Side-chain replacements in a minibinder against a DjlA N-terminal domain

How can a small helical protein grip a surface that mixes charged and nonpolar groups? Covering nonpolar side chains is favorable when the shapes fit, but covering a charge takes it out of water, a cost that a polar partner must repay. The target here is a co-chaperone DjlA N-terminal domain-containing protein from Alphaproteobacteria, and the binder has 63 residues. All structures and binding effects are predictions from modelled interfaces, not measurements.

Target sequence: MAEMRREVIEAAIASGLKVAFADGVLQAHEQERLLARMRHEIDGDIVSQGILTRILGEYLELYRTNRDAAHARAEKAMDMSFQPKEAEQIIRLCIAVGYSKKVMSYVERQACRQITERLGVKPEDYDL

Starting binder sequence: SKEYVKKVVDIVLKNGSEEVMSEIVKEGIKDGKKEALYDAADILWDYDPHYYVKILQLIAKYS

Predicted structure:
Amino acid sequence: MAEMRREVIEAAIASGLKVAFADGVLQAHEQERLLARMRHEIDGDIVSQGILTRILGEYLELYRTNRDAAHARAEKAMDMSFQPKEAEQIIRLCIAVGYSKKVMSYVERQACRQITERLGVKPEDYDL
Amino acid sequence: SKEYVKKVVDIVLKNGSEEVMSEIVKEGIKDGKKEALYDAADILWDYDPHYYVKILQLIAKYS
């Protein structure tokens, strides 16, 4: 994938976690698969991987301790303006998250669809 | 291996029917080539995102 700026990385994490938590709480082994998949989708350079690790850790702690704060942070991250290529990167990560454990569930698919529409893109362009 | 990844990409671009993609992904999972299938999906995204999405779906199905 092309190098992602910090704002895109956070928006992708925020959006991906909305998909991951759409079915409820993640078990530890599911979190490990999710993390491995997110690391694959984010640029492999040390700066981008460091950003992923820090922001994902902050979100997971927020989801555990203050779900409303996690949602508020996610909404703010997703309200930013993204170029079409950046929107594609966010959508692609959400799809990867949705298939990271098993075939994407209906609820996860609806989360992916809502994120795609919010970014101004037709979900049908990605078989969502 | 890069050779396997290229083979998958070439086959899908030549005939990307659901049947062809299902068989190549199923065979690849059986042969322990899951990571190579993800690599092929990464390449295929640039040609048509539908290939990427379908390969990920099939990996999840046969894993």

The site includes the target's charged R37, E41, E88, R92, D125 and D127, along with H40, I95, A96, Y99, V103 and Y126. The binder faces it with helices 3 and 4. Each step alters the template, meaning the best design so far, and every replacement is in the binder.

1. With L56Y+A60F, predicted binding deteriorates sharply relative to the template, here the starting design. In helix 4, L56 rests against the target's A96 and Y99, and A60 against its Y99, K102 and V103. The variant has no reliable placement on the target. Two aromatic rings may be too bulky for this patch, though their effects cannot be separated.

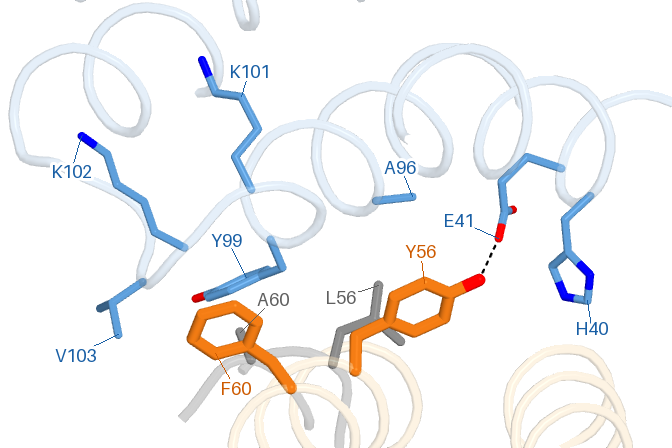
L56Y+A60F near the target's A96, Y99, K102 and V103, with old side chains gray, new ones orange and target residues blue. Dashes in these pictures mark polar contacts in a single prediction; some don't hold up in repeat predictions, and the text doesn't count them.

2. H50K, compared with the template, is predicted to enhance affinity. H50, in helix 4, hydrogen-bonds to the target's D127 and the backbone of its D125. Lysine gives up those bonds but still touches both residues and forms a salt bridge with D127. A full positive charge probably suits this acidic patch better than a mostly neutral histidine. K50 enters the template.

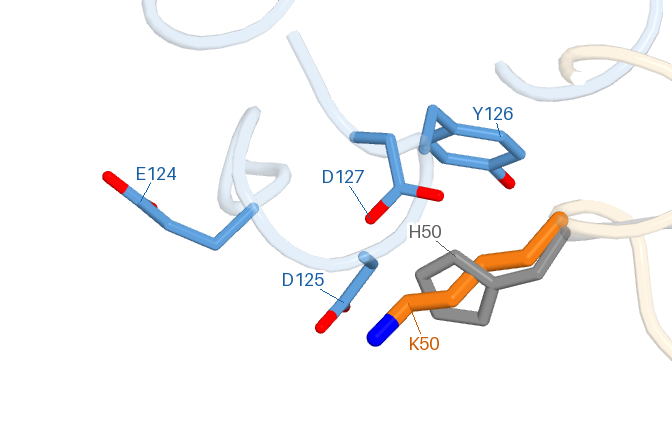
H50K beside the target's E124, D125, Y126 and D127.

3. For Y52H+V53A, the computed call is far worse. In helix 4, Y52 hydrogen-bonds to the target's E41 and leans on its R92, while V53 covers the target's I95 and Y126. No dependable complex emerges. Both side chains shrink, which may put E41 out of reach and leave nonpolar surface uncovered.

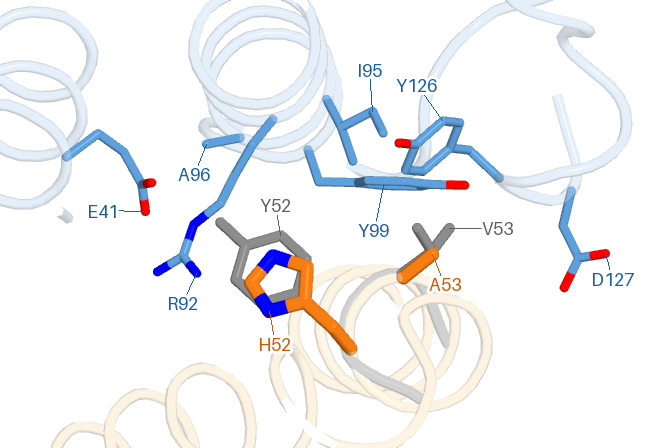
Y52H+V53A laid onto the template's pose, near the target's E41, R92, I95 and Y126.

4. Carrying Y38N+K50A, the modelled complex appears much less stable than the template. Y38, in helix 3, lies against the target's R37, and K50 pairs with its D127. The variant's position is uncertain. Asparagine offers arginine no broad ring and alanine offers aspartate no charge, so either loss could matter.

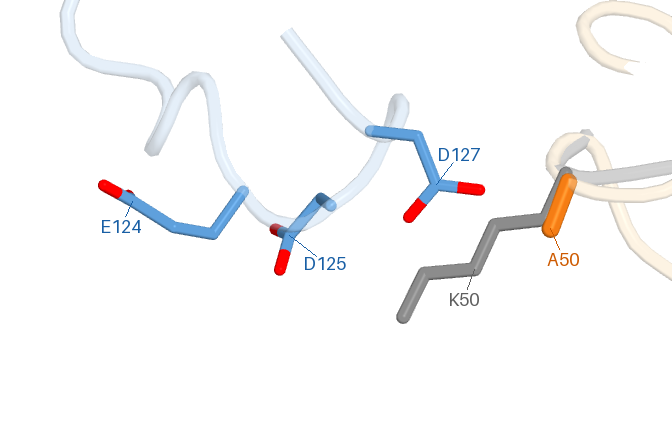
K50A laid onto the template's pose, beside the target's E124, D125 and D127.

5. Under K50M+L56I, predicted binding falls steeply, and the model cannot settle on an arrangement. Methionine is nearly as long as lysine but cannot form a salt bridge with the target's D127. Isoleucine matches leucine in size but branches nearer the backbone, which may spoil the fit against the target's A96 and Y99.

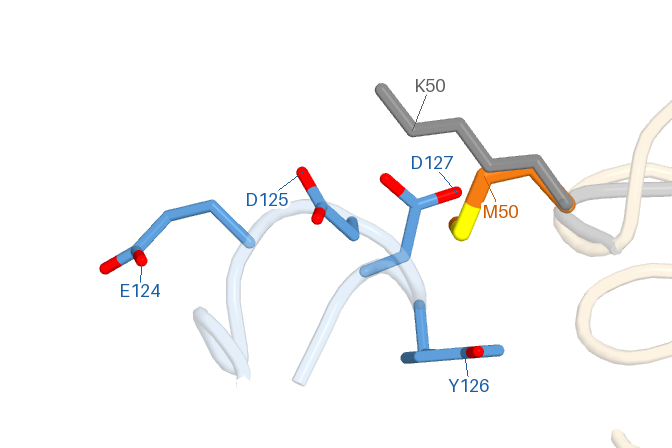
K50M laid onto the template's pose, beside the target's D125, Y126 and D127.

6. D39S+W45E is predicted to reduce affinity greatly. In helix 3, D39 only grazes the target's H40, whereas W45 spreads across its R92 and Y126. The variant finds no convincing placement. Losing the large indole ring is the likelier cause, although this pair does not isolate it.

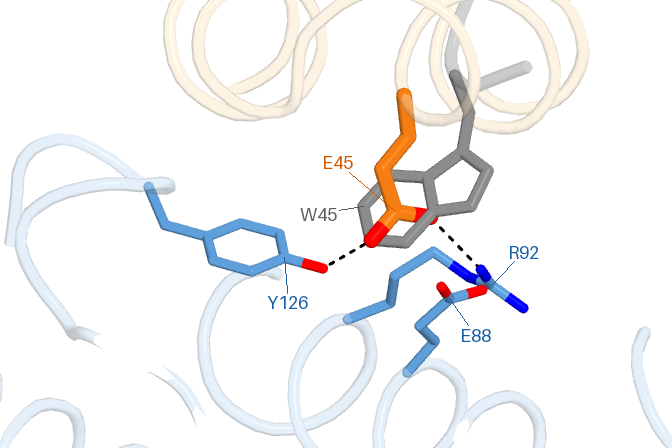
W45E near the target's E88, R92 and Y126.

7. The prediction for D39S+Y52S is far worse, with no trustworthy model of the complex. Serine keeps a hydroxyl at position 52, but without the tyrosine ring it probably cannot reach the target's E41 or cover its R92. D39S, at the fringe beside the target's H40, may also contribute.

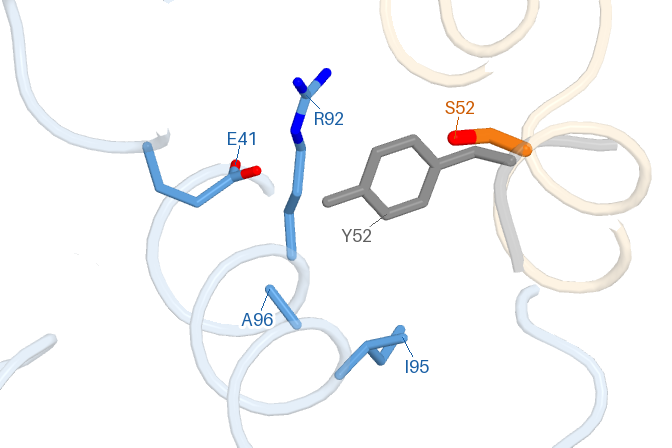
Y52S laid onto the template's pose, near the target's E41, R92, I95 and A96.

8. With D39L+K61E, the modelled complex appears about as stable as the template. Before and after, position 39 merely brushes the target's H40, and position 61, in helix 4, its V103. Such marginal contact may explain why removing one charge and reversing another matters so little. Neither replacement is kept.

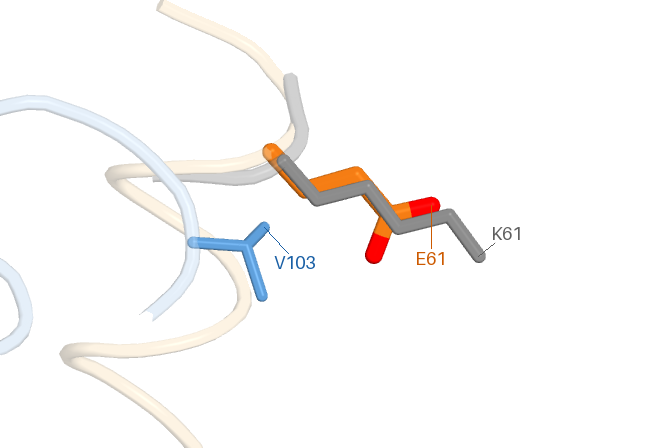
K61E beside the target's V103.

9. For W45Y+L56I, predicted binding deteriorates severely, and no arrangement is well supported. Both replacements look conservative. Yet tyrosine offers the target's R92 and Y126 a smaller ring, and isoleucine offers its A96 and Y99 a different shape. Keeping the chemical class may not be enough at one or both positions.

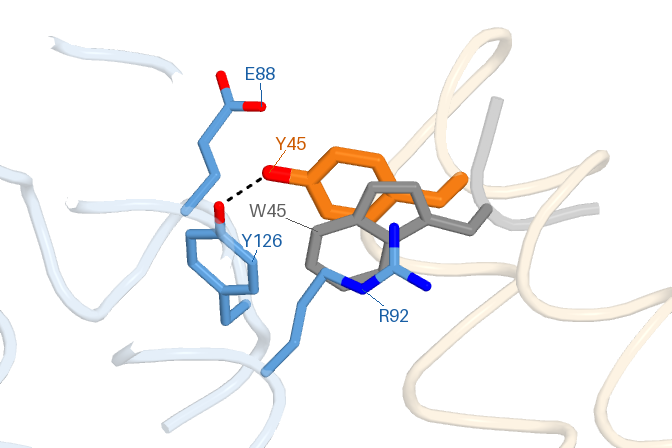
W45Y near the target's E88, R92 and Y126.

10. L56E+A60M is expected to weaken binding greatly. The model no longer places the binder reliably. Glutamate would bring a charge against the target's A96 and Y99, while methionine would need more room than alanine beside its Y99, K102 and V103. Either mismatch is plausible.

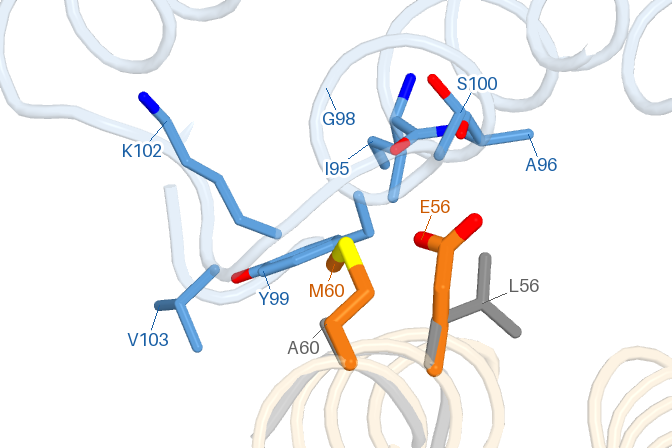
L56E+A60M laid onto the template's pose, near the target's A96, Y99, K102 and V103.

11. For W45E+L56W, the computed verdict is far worse, and the binder's placement is unresolved. One indole leaves the target's R92 and Y126, and another arrives at its A96 and Y99. The overall gain in bulk at position 56 may crowd that patch while the loss at position 45 uncovers the other.

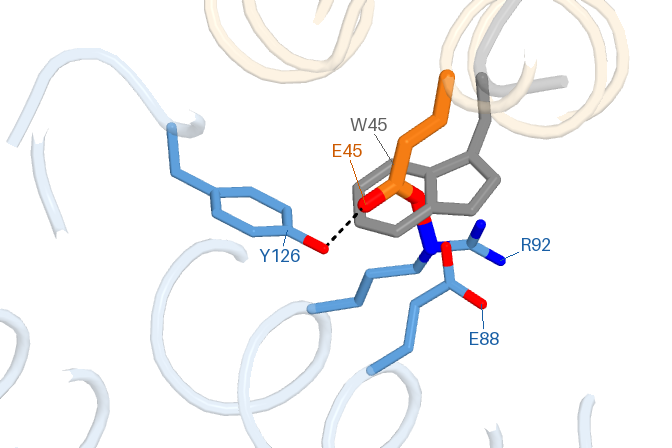
W45E beside the target's E88, R92 and Y126.

12. Carrying L56V alone, the predicted complex appears far less stable than the template. Valine still touches the target's Y99 but loses its A96, and a new contact between the binder's Y52 and the target's E41 does not compensate. This single replacement suggests that leucine's reach matters, beyond its being nonpolar.

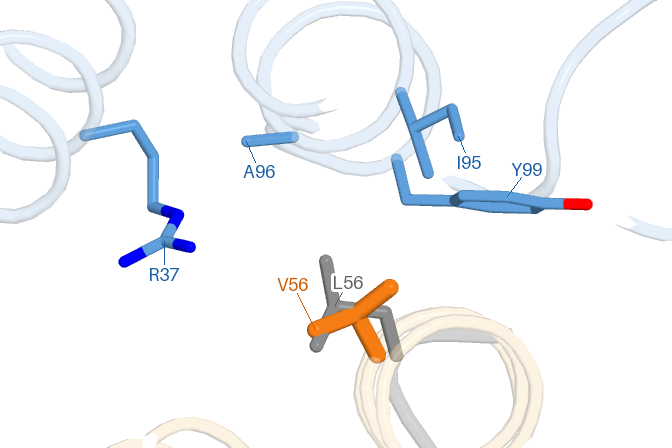
L56V near the target's R37, I95, A96 and Y99.

13. With D42L+V53T, predicted binding improves. D42, in helix 3, hydrogen-bonds to the target's H40 and forms a salt bridge with its R92, but sits close to the like charge of its E41. Leucine lies against H40 and R92 without that repulsion. T53 keeps valine's contact with the target's I95, touches its D127 and hydrogen-bonds to its Y126 backbone.

Elsewhere, the binder's E35 pairs with the target's R37, D39 hydrogen-bonds to the target's H40, and W45 reaches the target's E88, while K50 loses its salt bridge. Relief of repulsion and the threonine hydroxyl could each help, and both replacements enter the template.

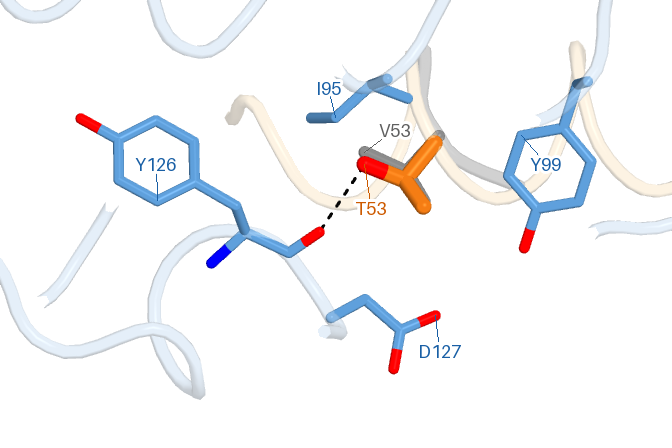
V53T near the target's I95, Y99, Y126 and D127.

14. L56I+K61E, compared with the template, is predicted to reduce affinity. L56 now spans the target's I95, A96 and Y99, but isoleucine retains only Y99. E61 makes fuller contact with the target's V103 than lysine does. Since K61E is tolerated alongside D39L in step 8, the lost coverage at position 56 is the more probable cause.

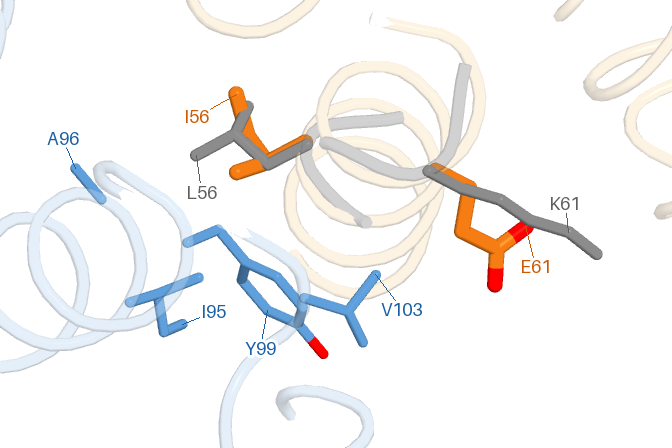
L56I+K61E near the target's I95, A96, Y99 and V103.

15. For K7S+Q57K, the computed call is better. Position 7, in helix 1, has no lasting target contact in either form. In helix 4, Q57 touches the target's Y99, and the longer lysine extends to its V103 as well. The binder's K54 also gains a salt bridge with the target's D127. These contacts may explain the gain, but a contribution from K7S cannot be excluded. Both replacements join the template.

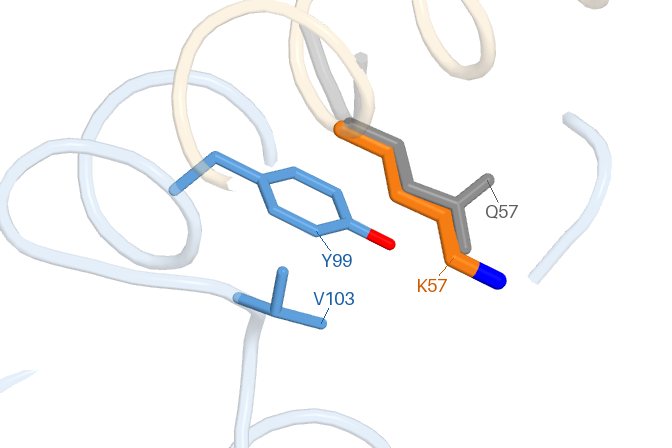
Q57K beside the target's Y99 and V103.

16. Carrying E35R+Y52M, the modelled complex appears much less stable, with no reliable geometry. In helix 3, arginine would turn E35's attraction to the target's R37 into repulsion. Methionine might still cover the target's R92 and I95, but it lacks the hydroxyl that bonds Y52 to the target's E41.

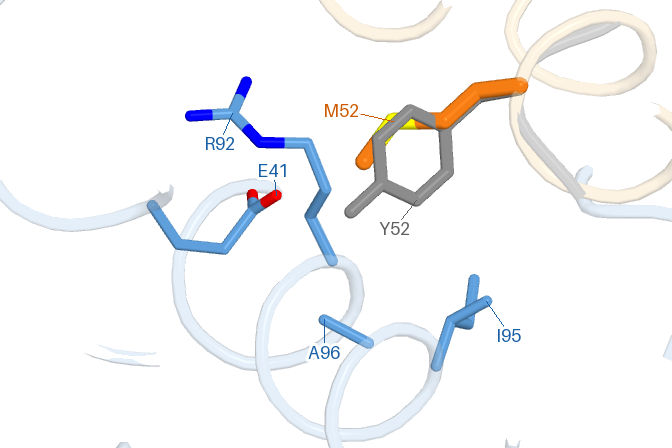
Y52M laid onto the template's pose, near the target's E41, R92, I95 and A96.

17. With Y38F+L56S, predicted binding deteriorates sharply. F38 preserves tyrosine's contacts with the target's R37 and H40. S56 keeps the target's Y99 but loses its I95 and A96, and both S56 and the binder's Y52 now hydrogen-bond to R37. The binder's E35 loses its salt bridge, L42 leaves the target's H40, and K54 draws back from the target's D127. As with valine, a short side chain at position 56 is the likelier culprit, and new hydrogen bonds do not appear to offset it.

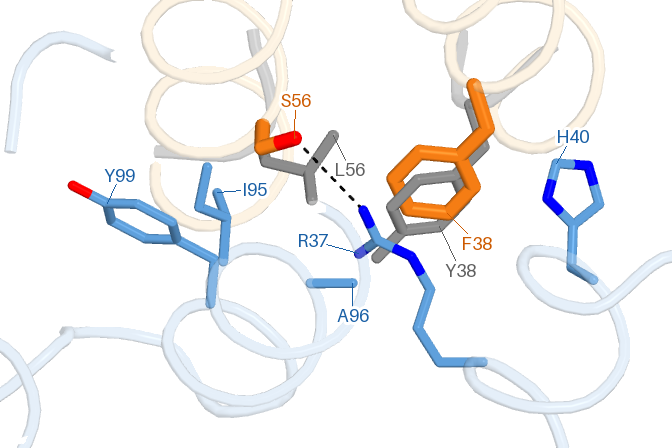
Y38F+L56S near the target's R37, H40, I95, A96 and Y99.

The best design is the template from step 15, carrying K7S+D42L+H50K+V53T+Q57K. It is predicted to bind far better than the starting design, and its interface is modelled with confidence.

Final binder sequence: SKEYVKSVVDIVLKNGSEEVMSEIVKEGIKDGKKEALYDAALILWDYDPKYYTKILKLIAKYS

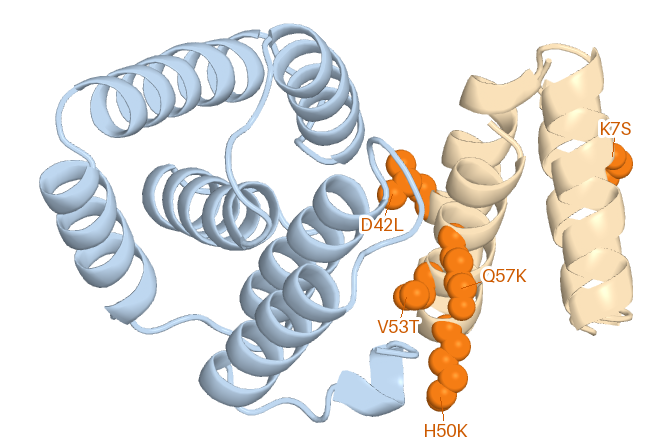
The final complex, with the target pale blue, the binder pale orange and the side chains that differ from the start as orange spheres.

The predictions favor a closely fitted nonpolar center. The clearest case is leucine at binder position 56, over the target's I95, A96 and Y99, since every variant that replaces it fares worse. With evidence only from paired replacements, they also favor tryptophan at 45 against the target's E88, R92 and Y126, tyrosine at 52 reaching its E41, an aromatic ring at 38 beside its R37, and a small alanine at 60.

Around that center, the models favor matched charges: glutamate at 35 for the target's R37, and lysines at 50 and 54 by its acidic D125 and D127. Leucine at 42 with threonine at 53 suits them, as does lysine at 57 along the target's Y99 and V103, while positions 39 and 61 seem more forgiving. The predictions argue against shrinking the large aromatic residues, changing the size or branching at 56, and placing like charges together, even when the same side chain also makes a salt bridge.